Q: What are we starting from, and how does the nanobody sit on its target, a bacterial phage-related protein?

The target sequence is: MKREVWHMIILSIQEYDGLSEFELFLNKVSGKLAASICKKFHAYTELNDIYSCNSLKILKPKIWGYKGTIYKLRVDCGKESARVLFVKMANDNIVLLHGFVKKTRKTPSKDAKIAMANLERLKNNVEVTELPLTKYSF

The starting nanobody is: EVQLVESGGGLVQPGRSLTLSCAASGFTGRIPASGWYRQAPGKQRELVAAISFTGTNYADSVKGRFTISRDNAKNSIYLQMNSLRPEDTALYYCAALKNAFGNYYWGQGTQVTVSS

The predicted pose of the binder on its target:
């Protein structure tokens, strides 16, 4: 009998009763952009490989002064563009740290600092919850 | 403090059905990815069914007979067990994701015994 294990789950940091910080961001952007973000992460759970994506970059640790690897995913929807900052856990789960709408080519210092602070909270076992991907799809 | 409390176990005849319930409390938000595990005497704990927002997964031995579901409004996770067999006899545990590192909260377990 083959033992089944959990595969990639998309998580976010729990901040409020019923909603995570990342869900608050999704509620602030256009419905099309929110759906595009969730569709992209949903596709990664089916493929189990986000790291082949051409839209993926790293928030460079030496430039920003943190330890670890924060990924930055670009999601475009029409004239709108978002960035999603996230980490990969050792168990292949993904934790979304922060999202923002792109207004400049470089990551704003505010958004980088938020993502780095959230990475430290994860290291201190902050409560996480699943991102309800299907709520924003379709 | 997070707590998971299972109920619904019992003694049943082969071919019958049971529904296990897991009442979750102490989560700030929605119940995270969750599952049911079982452990028969002298055997290792094994995954029976898991549920997340991206779908469900089942052990091969229970596919088509068991159904996992989750009701976030009631903070509850369910396992519908149909066509029970003596081989399903075990202590059934509810589990929910504890942290981003893949640790779990565990319930105390509920006994399911399938025998004539």
């Amino acid at each position: 009998m083959k033992r089944e294990v959990w595969h990639m789950i998309i998580l976010s940091i729990q901040e409020y009763d019923g909603l995570s910080e990342f869900e608050l961001f999704l509620n602030k952007v256009s419905g099309k952009l929110a759906a595009s973000i969730c569709k992209k992460f949903h596709a990664y759970t089916e493929l189990n490989d986000i790291y082949s994506c051409n839209s993926l970059k790293i928030l460079k640790p030496k430039i920003w002064g943190y330890k670890g690897t924060i990924y930055k995913l670009r999601v475009d929807c029409g004239k709108e563009s978002a960035r999603v900052l996230f980490v990969k856990m050792a168990n292949d789960n993904i934790v979304l740290l922060h999202g923002f709408v792109k207004k400049t080519r470089k990551t704003p210092s505010k958004d980088a600092k938020i993502a780095m602070a959230n990475l430290e909270r994860l290291k201190n076992n902050v409560e996480v919850t699943e991102l309800p991907l299907t709520k924003y799809s379709f | 403090e997070v707590q998971l409390v299972e109920s619904g176990g019992g003694l049943v005849q082969p071919g019958r059905s049971l529904t296990l319930s897991c009442a979750a409390s102490g989560f700030t938000g929605r119940i995270p990815a969750s599952g049911w595990y079982r452990q028969a005497p002298g055997k290792q704990r094994e995954l029976v069914a898991a549920i997340s927002f991206t779908g469900t997964n089942y052990a091969d031995s229970v596919k088509g007979r068991f159904t996992i579901s989750r009701d976030n409004a009631k903070n509850s996770i369910y396992l519908q067990m149909n066509s029970l067999r003596p081989e399903d006899t075990a202590l059934y545990y509810c589990a929910a994701l504890k942290n981003a590192f893949g640790n779990y909260y565990w319930g105390q377990g509920t006994q399911v015994t399938v025998s004539s």

A: All structures and binding effects here are computed predictions, not measurements. Numbering runs sequentially along each chain, with no antibody scheme.

In the binder's CDR1 loop, T28 touches target Q14 and E127, R30 forms a salt bridge with target E23, and A33 rests against target W6, I9 and E130. In CDR2, F53 meets target E130 and P132, and T54 meets target T45. CDR3 covers hydrophobic ground, placing L97 on target L11, A100 and F101 on target M89, and Y104 on target W6. This design is our first reference, the best so far, on which each trial is built and judged.

Q: What does F27Y+N57W do?

A: F27 in CDR1 only grazes target E127, and N57 in CDR2 only grazes target V5. The pair is predicted to be tolerated, and the reference stays. Y27 remains marginal, W57 leans on target W6, and binder T54 picks up target H42, but the added contacts bring no clear benefit.

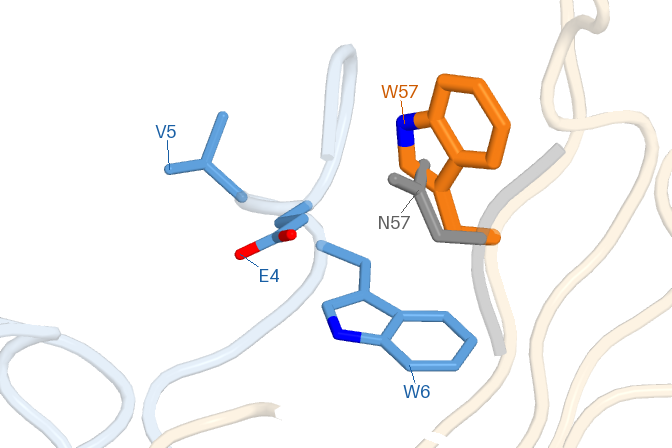
N57W is shown near target E4, V5 and W6, with the old side chain gray, the new one orange and target residues blue. In every panel, a dashed line is a polar contact in that particular model; the discussion ignores those that don't recur across predictions.

Q: What about A33S+Y104W?

A: A33 lies against target W6, I9 and E130, bonding to E130 through its backbone, while Y104 also touches W6. Predicted binding is reduced. No reliable bound arrangement emerges, so either the polar serine or the bulkier tryptophan could be responsible.

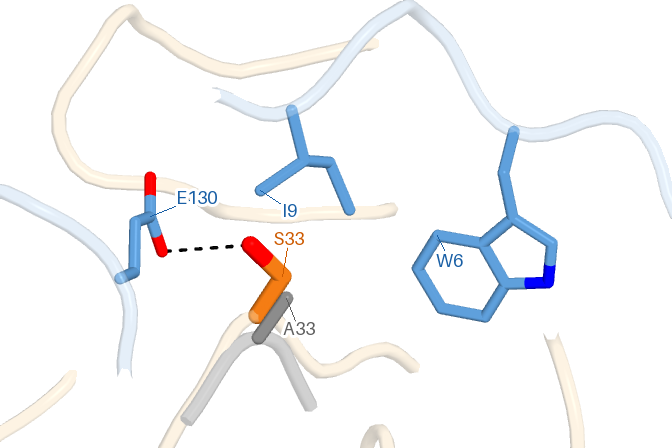
A33S is shown with target W6, I9 and E130.

Q: How does F53L+Y104N fare?

A: F53 rests on target E130 and P132, and Y104 on target W6. Predicted binding is unchanged, and neither mutation is kept. L53 preserves the phenylalanine's contacts and N104 hydrogen-bonds to target W6, suggesting that neither position strictly needs an aromatic ring.

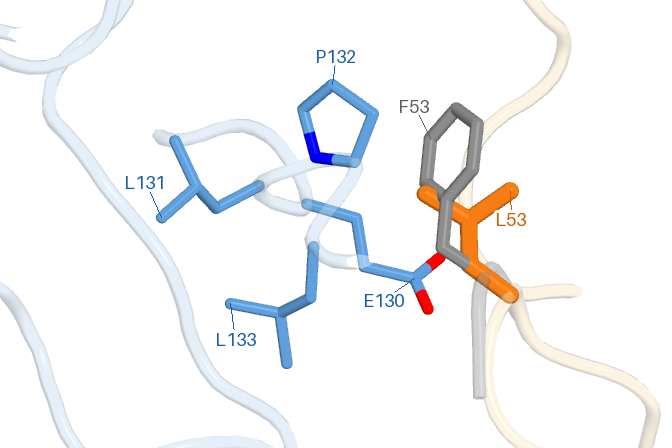
F53L is shown with target E130, L131, P132 and L133.

Q: And P32R+F101W?

A: P32 in CDR1 hardly reaches target E130, while F101 sits on target M89. The mutations are predicted to be harmless, and the reference stands. R32 forms a salt bridge with target E127, and W101 extends to target L122 and N125. Binder T28 loses its backbone bond to target E127 and binder A33 leaves target W6, which may offset the gains.

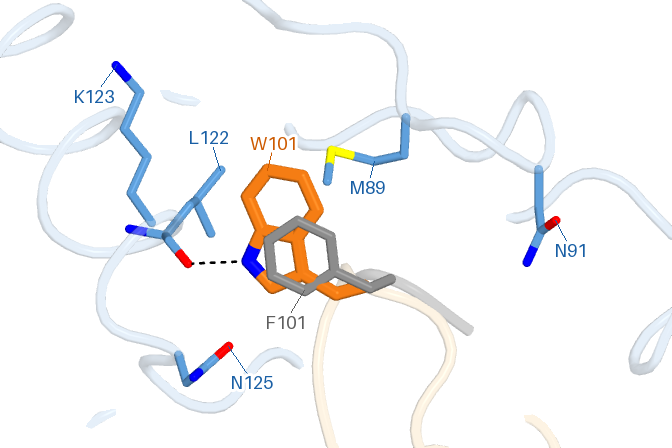
F101W is shown with target M89, L122, K123 and N125.

Q: What happens with A33P+T54R?

A: A33 touches target W6, I9 and E130, and T54 touches only target T45. The modelled interface improves, making this the new reference. P33 fits against target W6 and E130, though proline cannot donate a backbone hydrogen bond. R54 lies along target I9 and T45 and bonds to the backbone of target H7 and T45. Arginine's reach and hydrogen-bond donors plausibly suit these loops, but this trial cannot divide the credit.

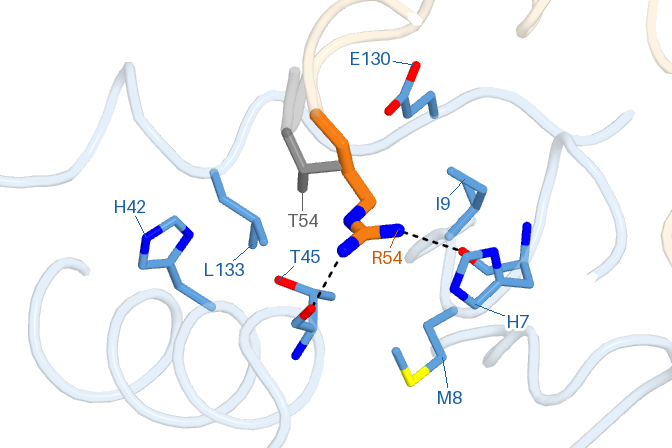
T54R is shown with target H7, M8, I9 and T45.

Q: What follows from F53N+R54H?

A: F53 now covers target E130, L131 and P132, while R54 links target H7 and T45. The pair is predicted to be severely damaging, and the complex is too uncertain to read contacts from. Lost hydrophobic packing or histidine's shorter reach could explain it.

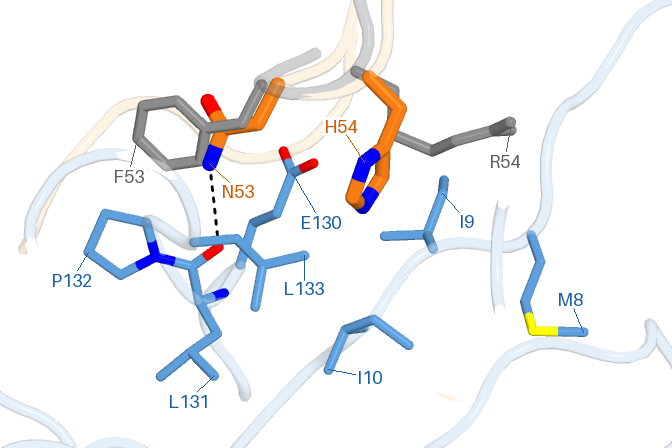
F53N+R54H is shown with target M8, I9, E130, L131 and P132.

Q: What is the effect of P33Q+Y104A?

A: P33 and Y104 both contact target W6, and P33 also meets target E130. Predicted binding is sharply reduced, with no dependable placement of the binder. A longer polar residue and a truncated one may together disturb the packing around that tryptophan.

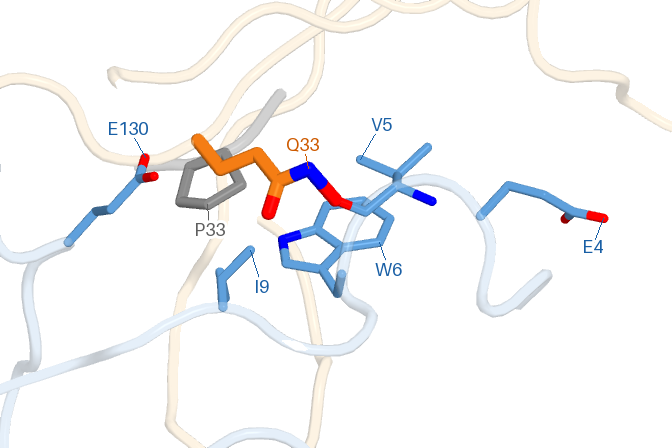
P33Q is shown with target V5, W6, I9 and E130.

Q: How about R30K+L97Y?

A: R30 pairs with target E23, bonds to the backbone of target E130 and touches P132; L97 rests on target L11. The modelled interface deteriorates greatly, leaving no trustworthy geometry. Tyrosine might crowd the leucine's site, or lysine might fail to replace arginine's bonds.

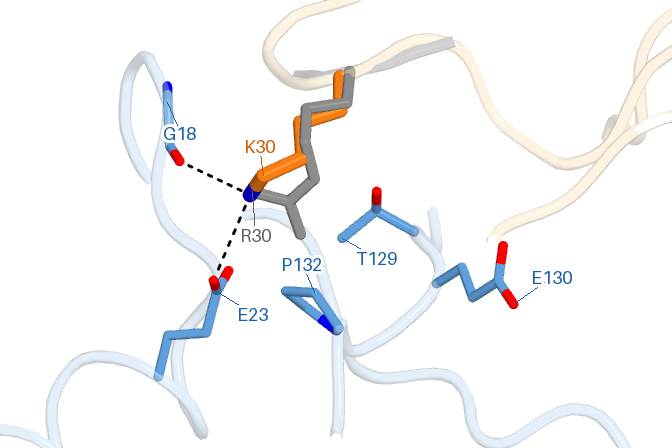
R30K is shown with target E23, T129, E130 and P132.

Q: What does Y104L do alone?

A: Y104 lies against target W6. The mutation is predicted to be advantageous and joins A33P+T54R in the reference. L104 touches the same tryptophan, so the contacts alone do not explain the gain. A compact hydrophobic side chain may simply fit there more comfortably.

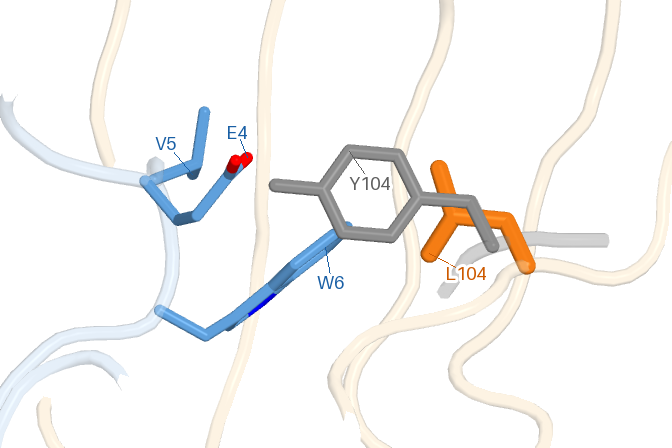
Y104L is shown with target E4, V5 and W6.

Q: And F101Y?

A: In this reference, F101 contacts target M89 and L122. Predicted binding is unchanged, so phenylalanine stays. Y101 keeps both contacts and adds a hydrogen bond to the backbone of target L122, which perhaps only repays the cost of taking its hydroxyl out of water.

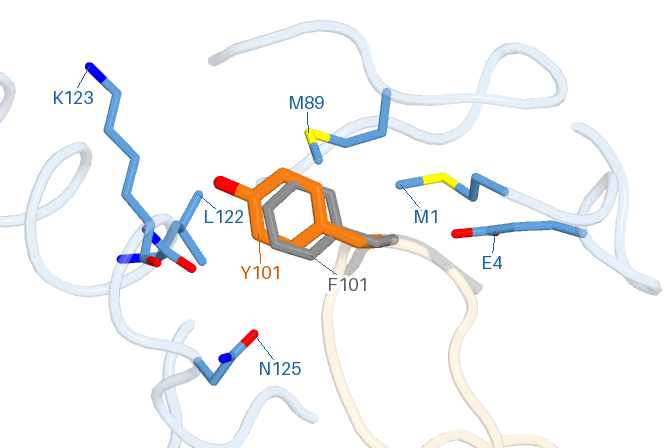
F101Y is shown with target M89, L122, K123 and N125.

Q: What comes of P33Y?

A: P33 currently nestles among target W6, I9 and E130. The mutation is expected to reduce affinity. Y33 contacts target E4, V5 and I9, and the binder shifts, separating its R54 from target H7 and its L97 from target L11. The ring seems too large for the original site.

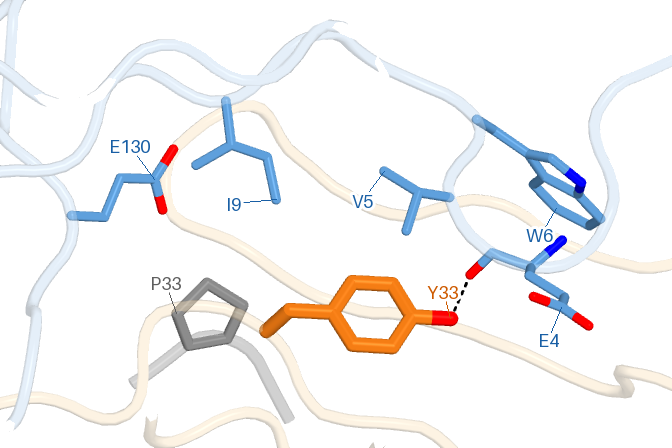
P33Y is shown with target E4, V5, W6, I9 and E130.

Q: How does F53N behave by itself?

A: F53 spans target E130, L131 and P132. The mutation is predicted to be tolerated, though it is not adopted. N53 keeps the backbone bond and packing with target E130 but loses the other two, while binder N99 gains target N125. This points to R54H, alone or in combination, as the likely problem in F53N+R54H.

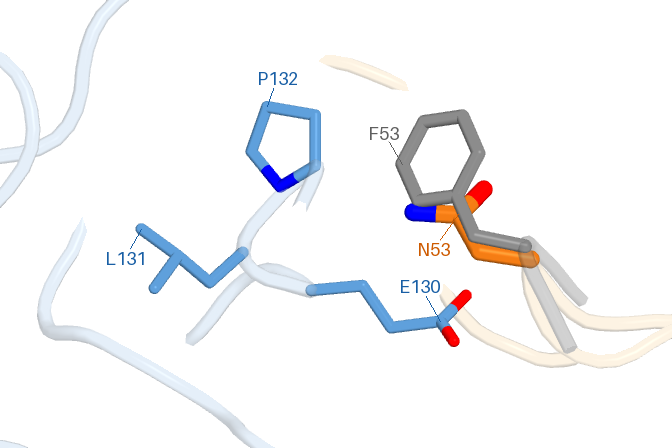
F53N is shown with target E130, L131 and P132.

Q: What if P33A restores the starting residue?

A: P33 touches target W6, I9 and E130. The reversal is predicted to be very harmful. A33 retains only target W6, and binder F101 loses target L122. Proline therefore matters in this background, probably by filling the site and stiffening the loop.

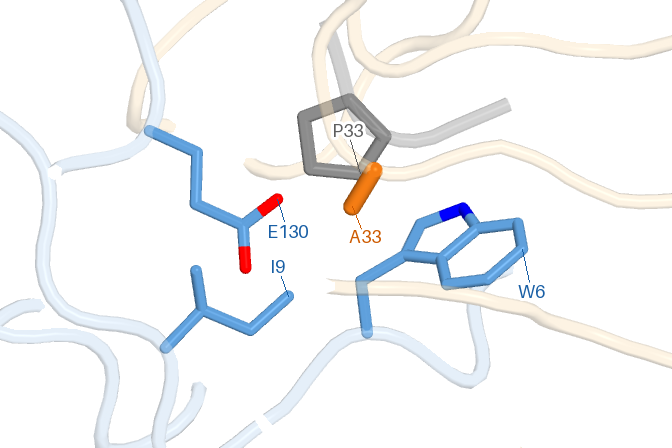
P33A is shown with target W6, I9 and E130.

Q: What about F53A?

A: F53 lies across target E130, L131 and P132. Predicted binding is reduced. A53 holds only target E130, backbone bond included. Asparagine has the same contacts without the penalty, so alanine may just be too small, although the contacts do not settle this.

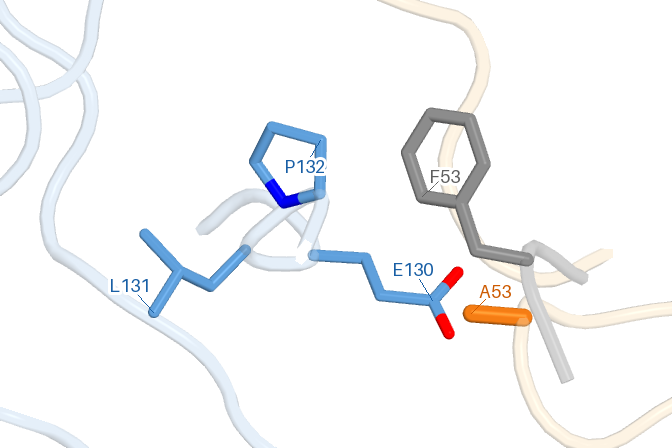
F53A is shown with target E130, L131 and P132.

Q: How does F53N+A100V turn out?

A: F53 covers target E130 through P132, and A100 touches target M89. The modelled interface deteriorates. N53 bonds to target E130 and L131, and V100 adds target V95, L122 and V128, but binder L97 loses target L11 and binder F101 loses target L122. Since F53N alone is tolerated, the branched valine probably displaces its CDR3 neighbours.

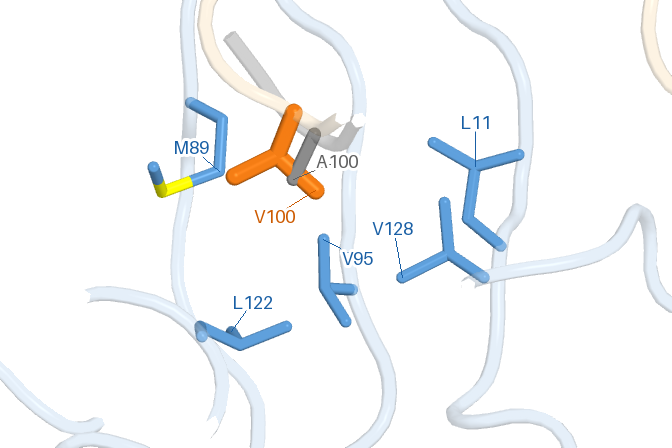
A100V is shown with target L11, M89, V95, L122 and V128.

Q: What happens with F27R+F53L?

A: F27 only skims target E127, while F53 rests on target E130, L131 and P132. The pair is expected to enhance affinity and is carried into the reference. R27 forms a salt bridge with target E127 and touches Q14, both of which binder T28 gives up. L53 keeps target E130 and P132. Binder L97 gains target W6 and V128, and binder K98 pairs backbones with V128. The new charge pairing is a plausible contributor, but neither mutation is tested alone.

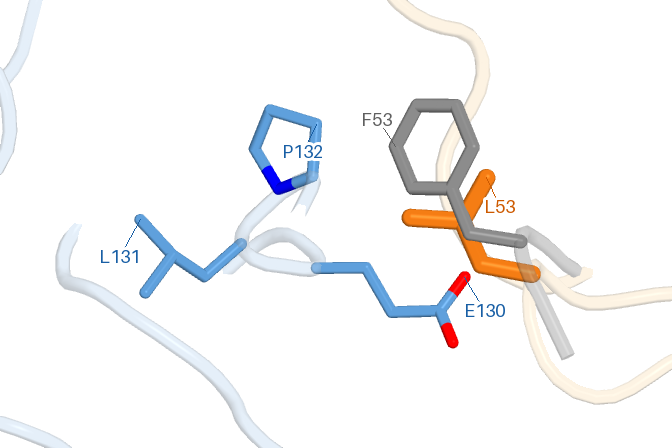
F53L is shown with target E130, L131 and P132.

Q: And P33L+R54T?

A: P33 meets target W6, I9 and E130; R54 bonds to target H7 and T45 and lies along M8 and I9. The pair is expected to reduce affinity greatly. L33 keeps only target W6, T54 merely brushes target E130, and binder I51 loses its backbone bond to target W6. Leucine probably fits poorly, while threonine appears too short to bridge the loops.

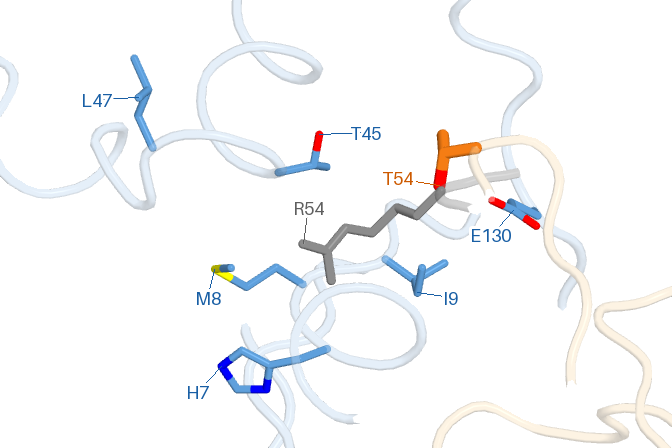
R54T is shown with target H7, M8, I9, T45 and E130.

Q: What does R30K+Y105N do?

A: R30 engages target E23, E130 and P132, and Y105 in CDR3 touches and hydrogen-bonds to target E127. The pair is predicted to be harmless, leaving the reference in place. K30 keeps the salt bridge to target E23 and finds new bonds to target Q14 and G18, while N105 nearly loses target E127. Lysine's acceptability here makes L97Y the likelier culprit in R30K+L97Y, though the backgrounds differ.

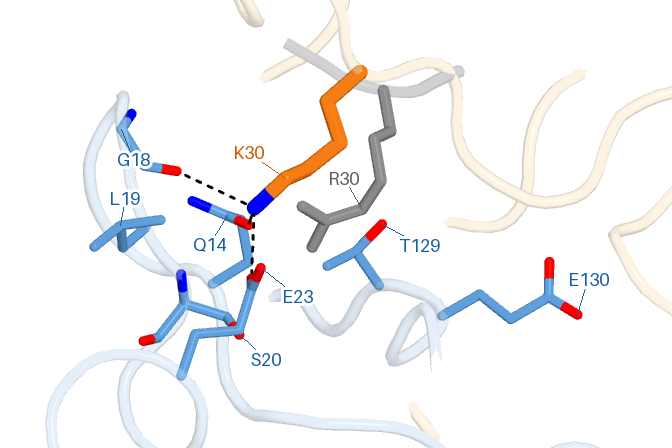
R30K is shown with target Q14, G18, E23 and T129.

Q: Which design is best overall?

A: It carries F27R+A33P+F53L+T54R+Y104L. Predicted binding is greatly improved over the start, with moderate confidence in the modelled interface.

Its sequence is: EVQLVESGGGLVQPGRSLTLSCAASGRTGRIPPSGWYRQAPGKQRELVAAISLRGTNYADSVKGRFTISRDNAKNSIYLQMNSLRPEDTALYYCAALKNAFGNLYWGQGTQVTVSS

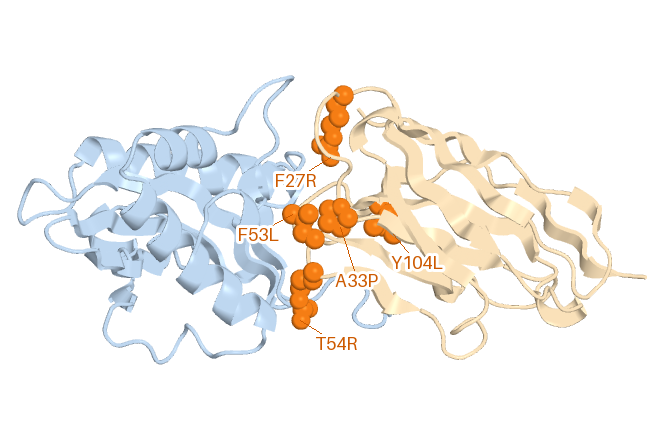
The whole final complex is shown with the target pale blue, the binder pale orange and side chains that differ from the start as orange spheres.

Q: What does this target want from a binder?

A: The predictions favor a close fit around target W6 and I9. Proline is preferred at binder position 33, with a long hydrogen-bond donor, arginine, at 54 reaching the backbone of target H7 and T45. At binder position 104, leucine does better than tyrosine against target W6.

They also favor positive side chains at binder positions 27 and 30, facing target E127 and E23, and hydrophobic CDR3 residues L97, A100 and F101 over target L11, M89 and L122. Binder position 53 holds target E130 through its backbone and accepts leucine, phenylalanine or asparagine.

They disfavor alanine or tyrosine at binder position 33 and alanine at 53. Paired mutations also warn, less directly, against shortening binder R54 or enlarging binder L97 or A100. Extra contacts appear to help little when they dislodge existing ones.